Minibinder substitutions against an Alcanivoracaceae structural protein

The target is a structural protein from Alcanivoracaceae.

Target sequence: MEAPNQFYDKSLPRGIRNNNPGNIRKSGDAWQGLADIQPDSAFFSFADPVYGIRALAKIIRNYRDRYGLHTVEGIINRWAPPVENNTGAYVNAVAAAVGVGPNQPLAFDAGQMRALVSSIIQHENGQQPYSAATIDDGIARAGWA

Starting binder sequence: QIERHPQYQRFLEAVGKESLDRETKVRAFVQNYQDALAAAEQGAPPPRGGDEDSDFSFDLNDPDLREVMRRYLQQQ

Co-folded model of the target and the binder:
Amino acid sequence: MEAPNQFYDKSLPRGIRNNNPGNIRKSGDAWQGLADIQPDSAFFSFADPVYGIRALAKIIRNYRDRYGLHTVEGIINRWAPPVENNTGAYVNAVAAAVGVGPNQPLAFDAGQMRALVSSIIQHENGQQPYSAATIDDGIARAGWA
Amino acid sequence: QIERHPQYQRFLEAVGKESLDRETKVRAFVQNYQDALAAAEQGAPPPRGGDEDSDFSFDLNDPDLREVMRRYLQQQ
């Protein structure tokens, strides 16, 4: 009863293929909206991109609310630490997309959240294929105002 | 039985699968439990979230769950 050919379409970036555009790795955790099958051994597969976007946005909300991370620099250093990433390039790309300095406190308004999430997706996957409506829906489902 | 363990129902509610047919629900739970065990064997901390960022976390130290899963997998 599982999802479509998309999960097996190797022409898509892995995060897009999995409906997991934040590339959230499997762990002792589980998320709302996981697909009924998990064909990727390392990354969660979601039934719809909105759930993968929700999971991404929920992690960012917890970064703000639990760890006091209010800047692109702070968020991306936790999201993609230097040991496994070119974090500086990531920070610069996201800050530019949001229109803020890397250490400028974010307001986390709807526009900034859309830009933040969209730019993370672009950086993770090399593309951002989702409509603004889908991005906004995922953000709202994560409990952002 | 897997279905009697408290983590089964909590998992299904958290991931939004309680209305599916029995076979699909059990398969989802078993797959996710096995993936959680594999991740724990790696010993790495979660790369992007903290312990409480997700909708549900397995208690992998629950001996009743381990026994229930051992029996289920042995029968497969």

All structures and binding changes described here are computed predictions, not measurements.

Once tyrosine stands in place of Gly50 in the binder's loop, the predicted interaction with the target is weakened. Gly50 only grazes target Asp29 and Tyr67. The ring rests on target Ser27, but binder Val15 and Arg48 lose hydrogen bonds, suggesting that its bulk shifts the fit. The starting design remains the incumbent.

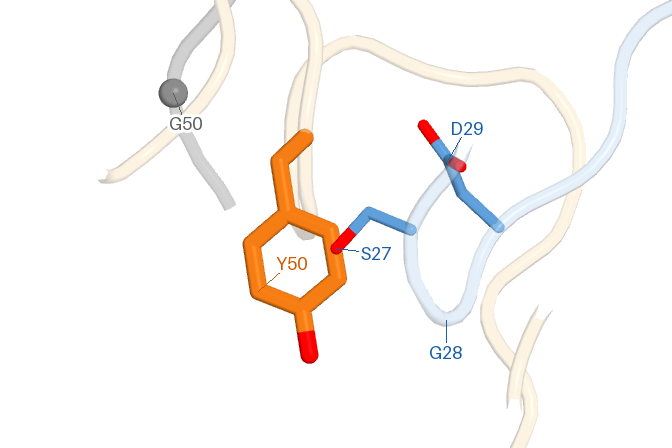
Tyrosine (orange) in place of Gly50 (gray) near target Ser27, Gly28 and Asp29 (blue), with the old binder overlaid on the new pose. Only one of the repeated predictions is pictured each time, with dashes for its possible hydrogen bonds; some don't hold up in repeat predictions, and the text doesn't count them.

The mutant with proline in place of Asp51 is predicted to bind more favorably and becomes the incumbent. The aspartate brushes target Asp29, while proline makes no lasting contact. Along the same binder loop, Glu52 gains a hydrogen bond to target Tyr67 and Asp55 a salt bridge to target Lys58, though other hydrogen bonds lapse. Proline may stiffen the loop or relieve repulsion between the aspartates.

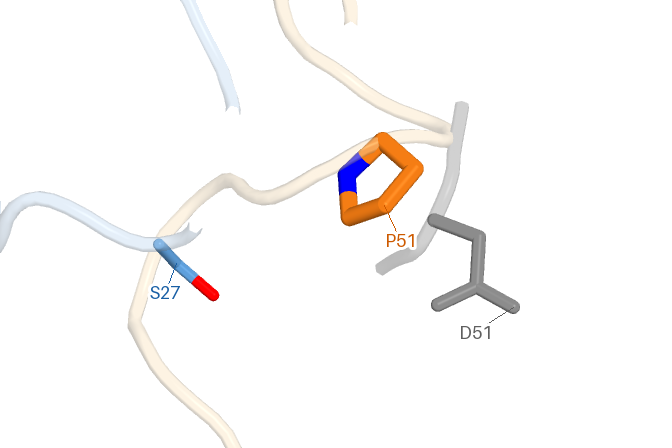
Proline in place of Asp51, with target Ser27.

The mutant with phenylalanine in place of Asp55 is predicted to lose much affinity. This loop aspartate forms salt bridges with target Arg54 and Lys58 and hydrogen bonds with the target backbone at Ala30 and Gln32. A bulky, neutral ring cannot pair with those charges, a likely cause, although the mutant cannot be placed reliably on the target.

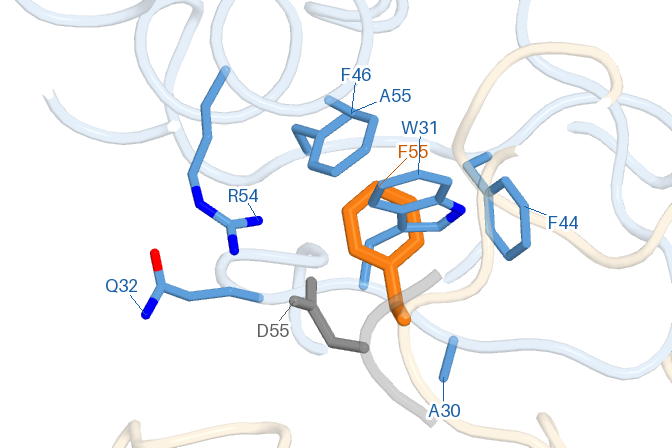
Phenylalanine in place of Asp55, overlaid on the earlier pose near target Trp31, Gln32 and Arg54.

With tryptophan in place of Arg48 and tyrosine in place of Phe56, both in the loop, the modelled interaction is undermined. Arg48 lies against target Trp79, hydrogen-bonds to the backbone of Gly22 and Trp79, and pairs with Glu124. Tryptophan offers only packing, against target Asn23, Ile24 and Trp79. Tyr56 keeps the contacts with target Ala30, so the arginine is the likelier loss, though neither substitution is isolated.

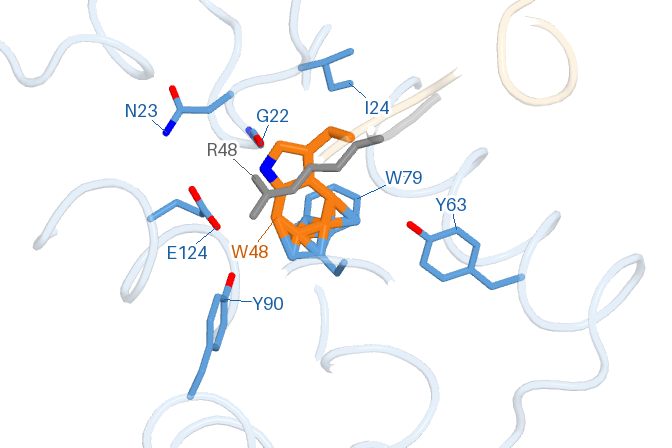
Tryptophan in place of Arg48, with target Asn23, Ile24, Trp79 and Glu124.

In simulations, the mutant with isoleucine in place of Arg48 and methionine in place of Phe58 is predicted to bind far less favorably than the incumbent. Isoleucine still touches target Trp79 but has none of arginine's polar contacts, while Met58 preserves the loop's backbone hydrogen bond to target Gly28. Contacts along the binder's second helix also rearrange. Either substitution could contribute.

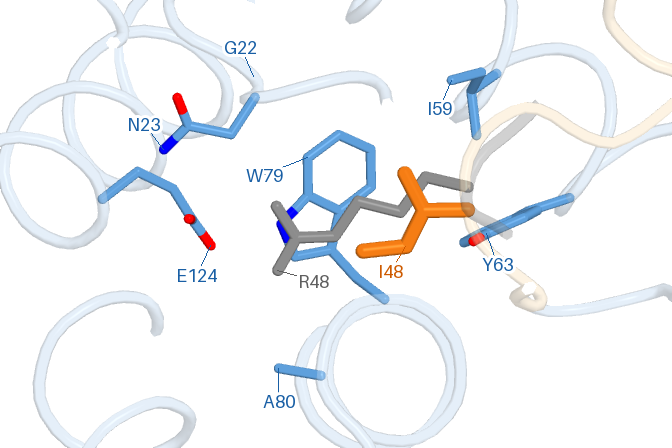
Isoleucine in place of Arg48, with target Gly22, Trp79 and Glu124.

The mutant with proline in place of Ala14, in the first helix, shows a large drop in predicted affinity. Both residues merely skim target Trp31 and Gln32, but neighboring binder Val15 loses its packing against target Trp31 and its backbone hydrogen bond to Gly33. Proline lacks an amide hydrogen and probably distorts the helix that positions Val15.

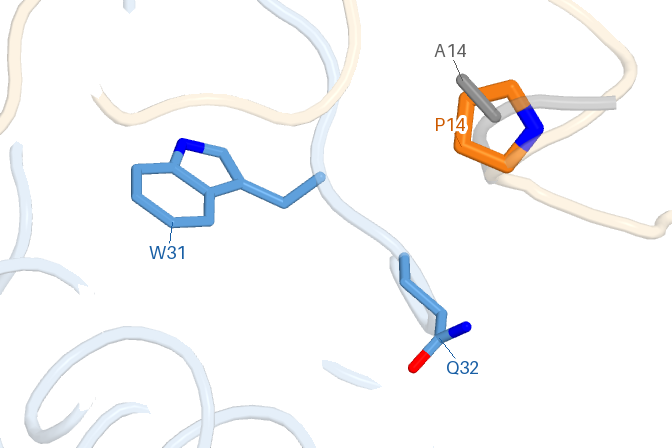
Proline in place of Ala14, with target Trp31 and Gln32.

Once glutamate is in place of Asp35, in the second helix, the computed interaction weakens. The salt bridge to target Lys26 survives, and the longer side chain also reaches target Gln38. However, binder Gln31 leaves Gln38, and binder Val15 and Lys17 lose hydrogen bonds to the target backbone. The extra length seems to disturb the surrounding fit.

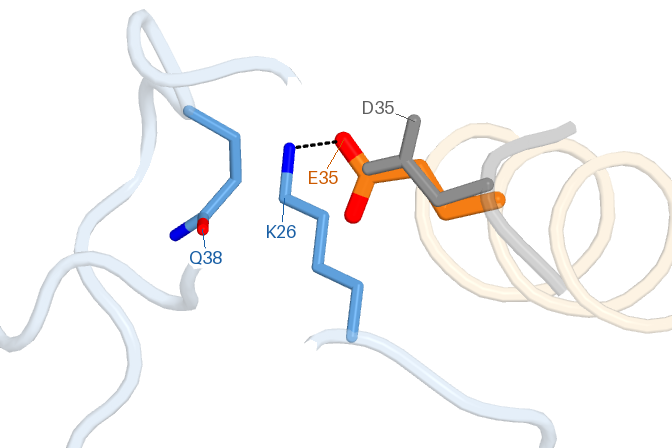
Glutamate in place of Asp35, with target Lys26 and Gln38.

The mutant with lysine in place of Arg48 and glutamine in place of Asp55 is expected to bind far less favorably than the incumbent. No dependable bound arrangement emerges, so the reasons are conjecture. Lysine keeps the charge that suits target Glu124 but lacks arginine's broad hydrogen-bonding group, and glutamine drops the charge that suits target Arg54 and Lys58.

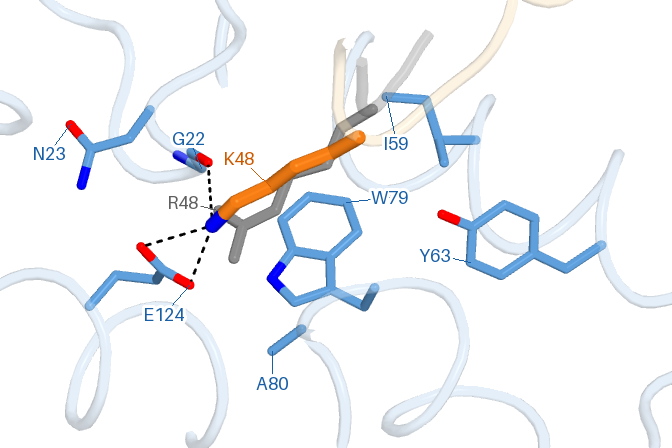
Lysine in place of Arg48, with target Gly22, Trp79 and Glu124.

The mutant with arginine in place of Ala38 and lysine in place of Pro45 gains predicted affinity and becomes the incumbent. In the second helix, Arg38 grazes target Ser41 where alanine has no stable contact. In the loop, Lys45 gives up proline's faint touch on target Glu84. These contacts do not explain the gain, and neither substitution can be credited alone.

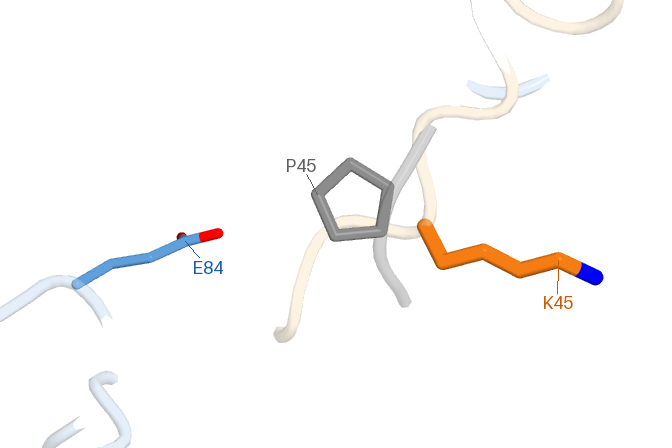
Lysine in place of Pro45, with target Glu84.

With serine in place of Arg48, the predicted interaction is severely undermined. Ser48 makes a backbone hydrogen bond to target Arg78, but the links to target Gly22, Trp79 and Glu124 vanish. This lone substitution supports the inference that the site needs arginine's combination of reach, charge and hydrogen bonding.

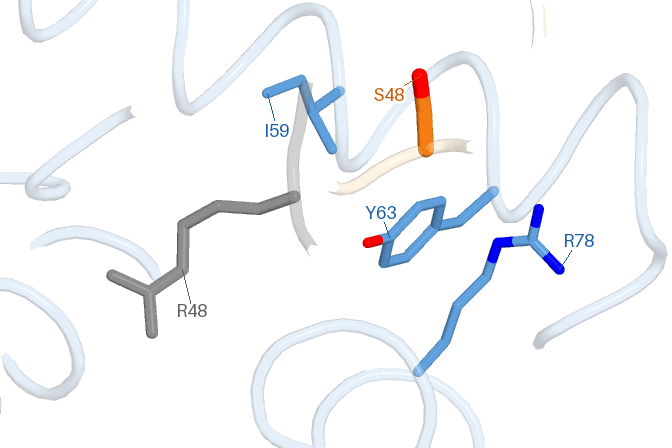
Serine in place of Arg48 near target Ile59, Tyr63 and Arg78, with the old binder overlaid on the new pose.

In simulations, the mutant with phenylalanine in place of Val15 is predicted to bind much less favorably than the incumbent. From the first helix, valine nestles against target Ala30 and Trp31 and shares a backbone hydrogen bond with Gly33. Phenylalanine trades all this for contact with target Leu34, apparently being too large for the original spot.

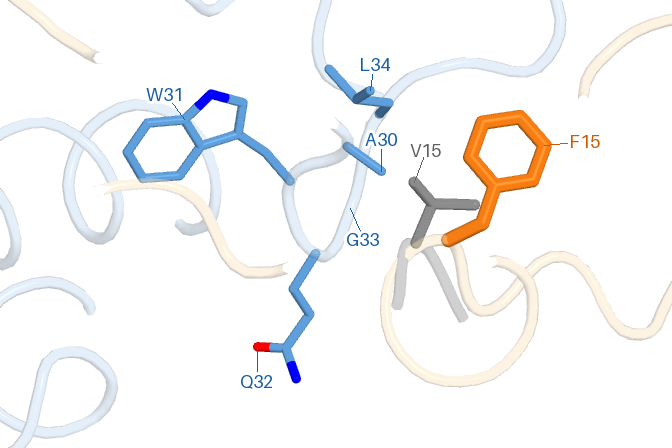
Phenylalanine in place of Val15, with target Ala30, Trp31, Gly33 and Leu34.

The mutant with isoleucine in place of Phe56 is predicted to lose affinity sharply. Both residues lie against target Ala30 and hydrogen-bond to its backbone, and the only contact lost is between binder Asp53 and target Trp31. That hardly explains so large a drop; a beta-branched side chain may suit this position poorly.

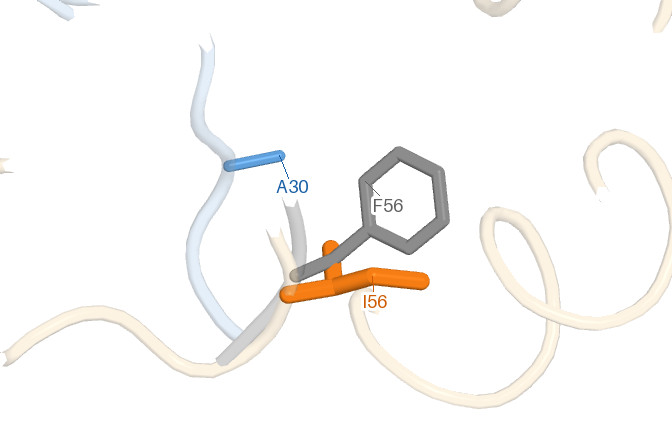
Isoleucine in place of Phe56, with target Ala30.

Once valine is in place of Ser57, the predicted interaction is strengthened, and this mutant becomes the incumbent. Either residue only brushes target Gly28 and Asp29. Elsewhere, binder Glu52 gains a salt bridge to target Arg78, and binder Ser54 regains a hydrogen bond to target Asp29. Valine may act indirectly, by favoring an extended loop backbone.

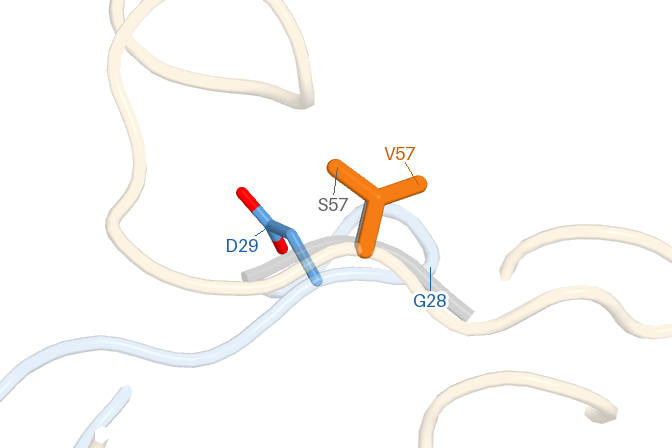
Valine in place of Ser57, with target Gly28 and Asp29.

The mutant with isoleucine in place of Asn32 is predicted to bind less favorably than the incumbent. This second-helix position goes from light contact with target Leu34 and Gln38 to packing against them. The contacts leave the loss unexplained, but show that added packing need not help.

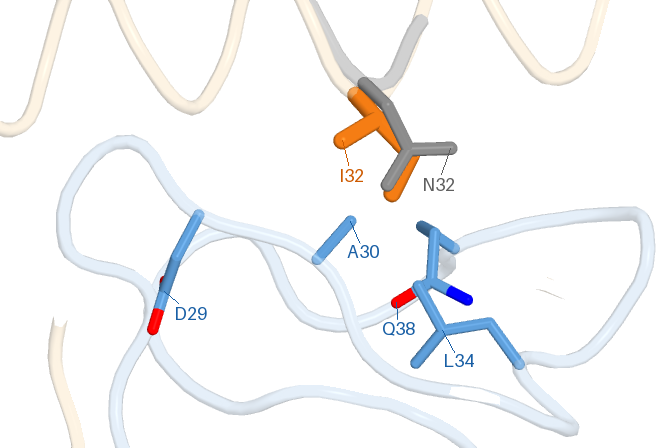
Isoleucine in place of Asn32, with target Leu34 and Gln38.

The mutant with serine in place of Ala28 and isoleucine in place of Asn32 loses predicted affinity. Ile32 again presses against target Leu34 and Gln38, while Ser28, a helical turn away, scarcely meets target Asp36, just like the alanine. Serine evidently does not make up for the isoleucine.

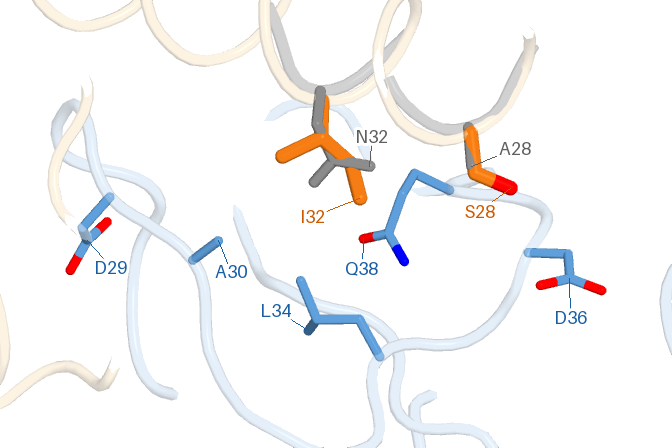
Serine in place of Ala28 and isoleucine in place of Asn32, with target Leu34, Asp36 and Gln38.

With valine in place of Asp53, the modelled interaction is weakened. Valine keeps the packing against target Trp31 and Ile59 and extends it to Lys58 and Asn62, but loses the hydrogen bond to Asn62. Binder Gly50, Glu52 and Ser54 also lose polar contacts, suggesting that the aspartate helps organize the loop.

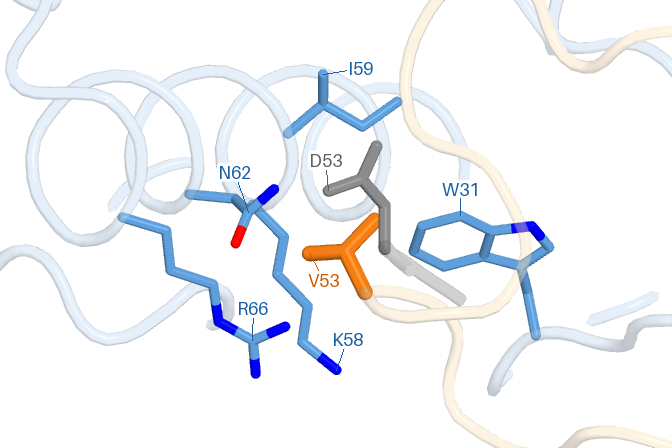
Valine in place of Asp53, with target Trp31, Lys58, Ile59 and Asn62.

The mutant with methionine in place of Lys17 roughly keeps its predicted affinity, and the incumbent stays. In the loop after the first helix, lysine hydrogen-bonds to the backbone of target Leu34 and forms a salt bridge with target Asp36. Methionine simply packs against both, which may offset the missing polar contacts.

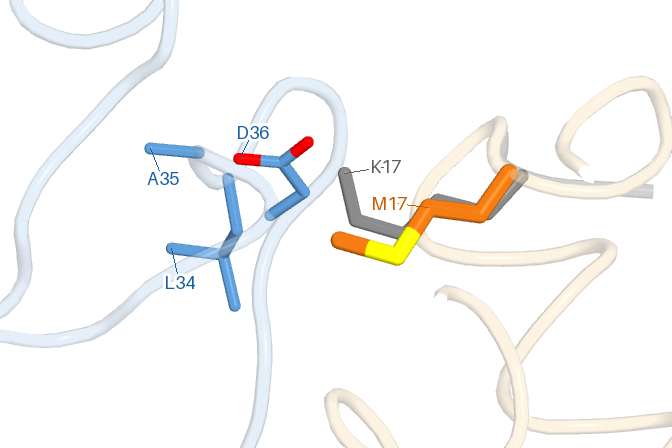
Methionine in place of Lys17, with target Leu34, Ala35 and Asp36.

The best design overall carries Arg38, Lys45, Pro51 and Val57. It is predicted to bind far more favorably than the starting design, with a confidently modelled interface.

Final binder sequence: QIERHPQYQRFLEAVGKESLDRETKVRAFVQNYQDALRAAEQGAKPPRGGPEDSDFVFDLNDPDLREVMRRYLQQQ

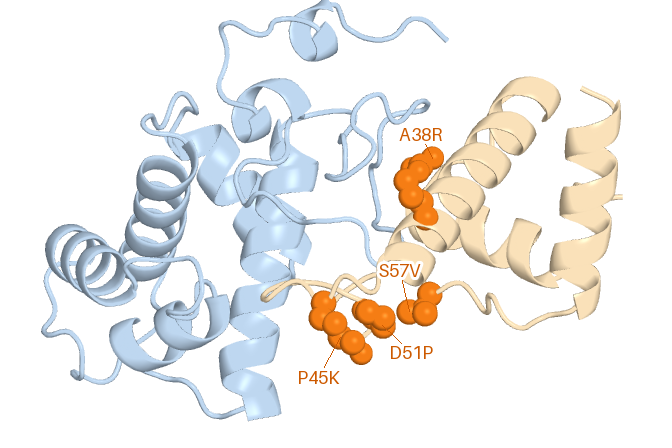
The final complex, with the target pale blue, the binder pale orange and side chains that differ from the start as orange spheres.

The predictions favor a binder that holds this target through a charged loop. Arg48 engages target Gly22, Trp79 and Glu124, Asp55 pairs with target Arg54 and Lys58, and Asp53 hydrogen-bonds to target Asn62. Phenylalanine is preferred to isoleucine at binder position 56, beside target Ala30. The helices contribute a compact Val15 against target Trp31 and a short, acidic Asp35 against target Lys26, while binder position 17 accepts lysine or methionine.

The predicted gains come from positions with little direct contact: Pro51, Val57, and Arg38 together with Lys45. The predictions disfavor replacing Arg48 or Asp55, aromatic bulk at binder positions 15 and 50, proline at 14, a longer acid at 35, and branched hydrophobic side chains at 32 and 53.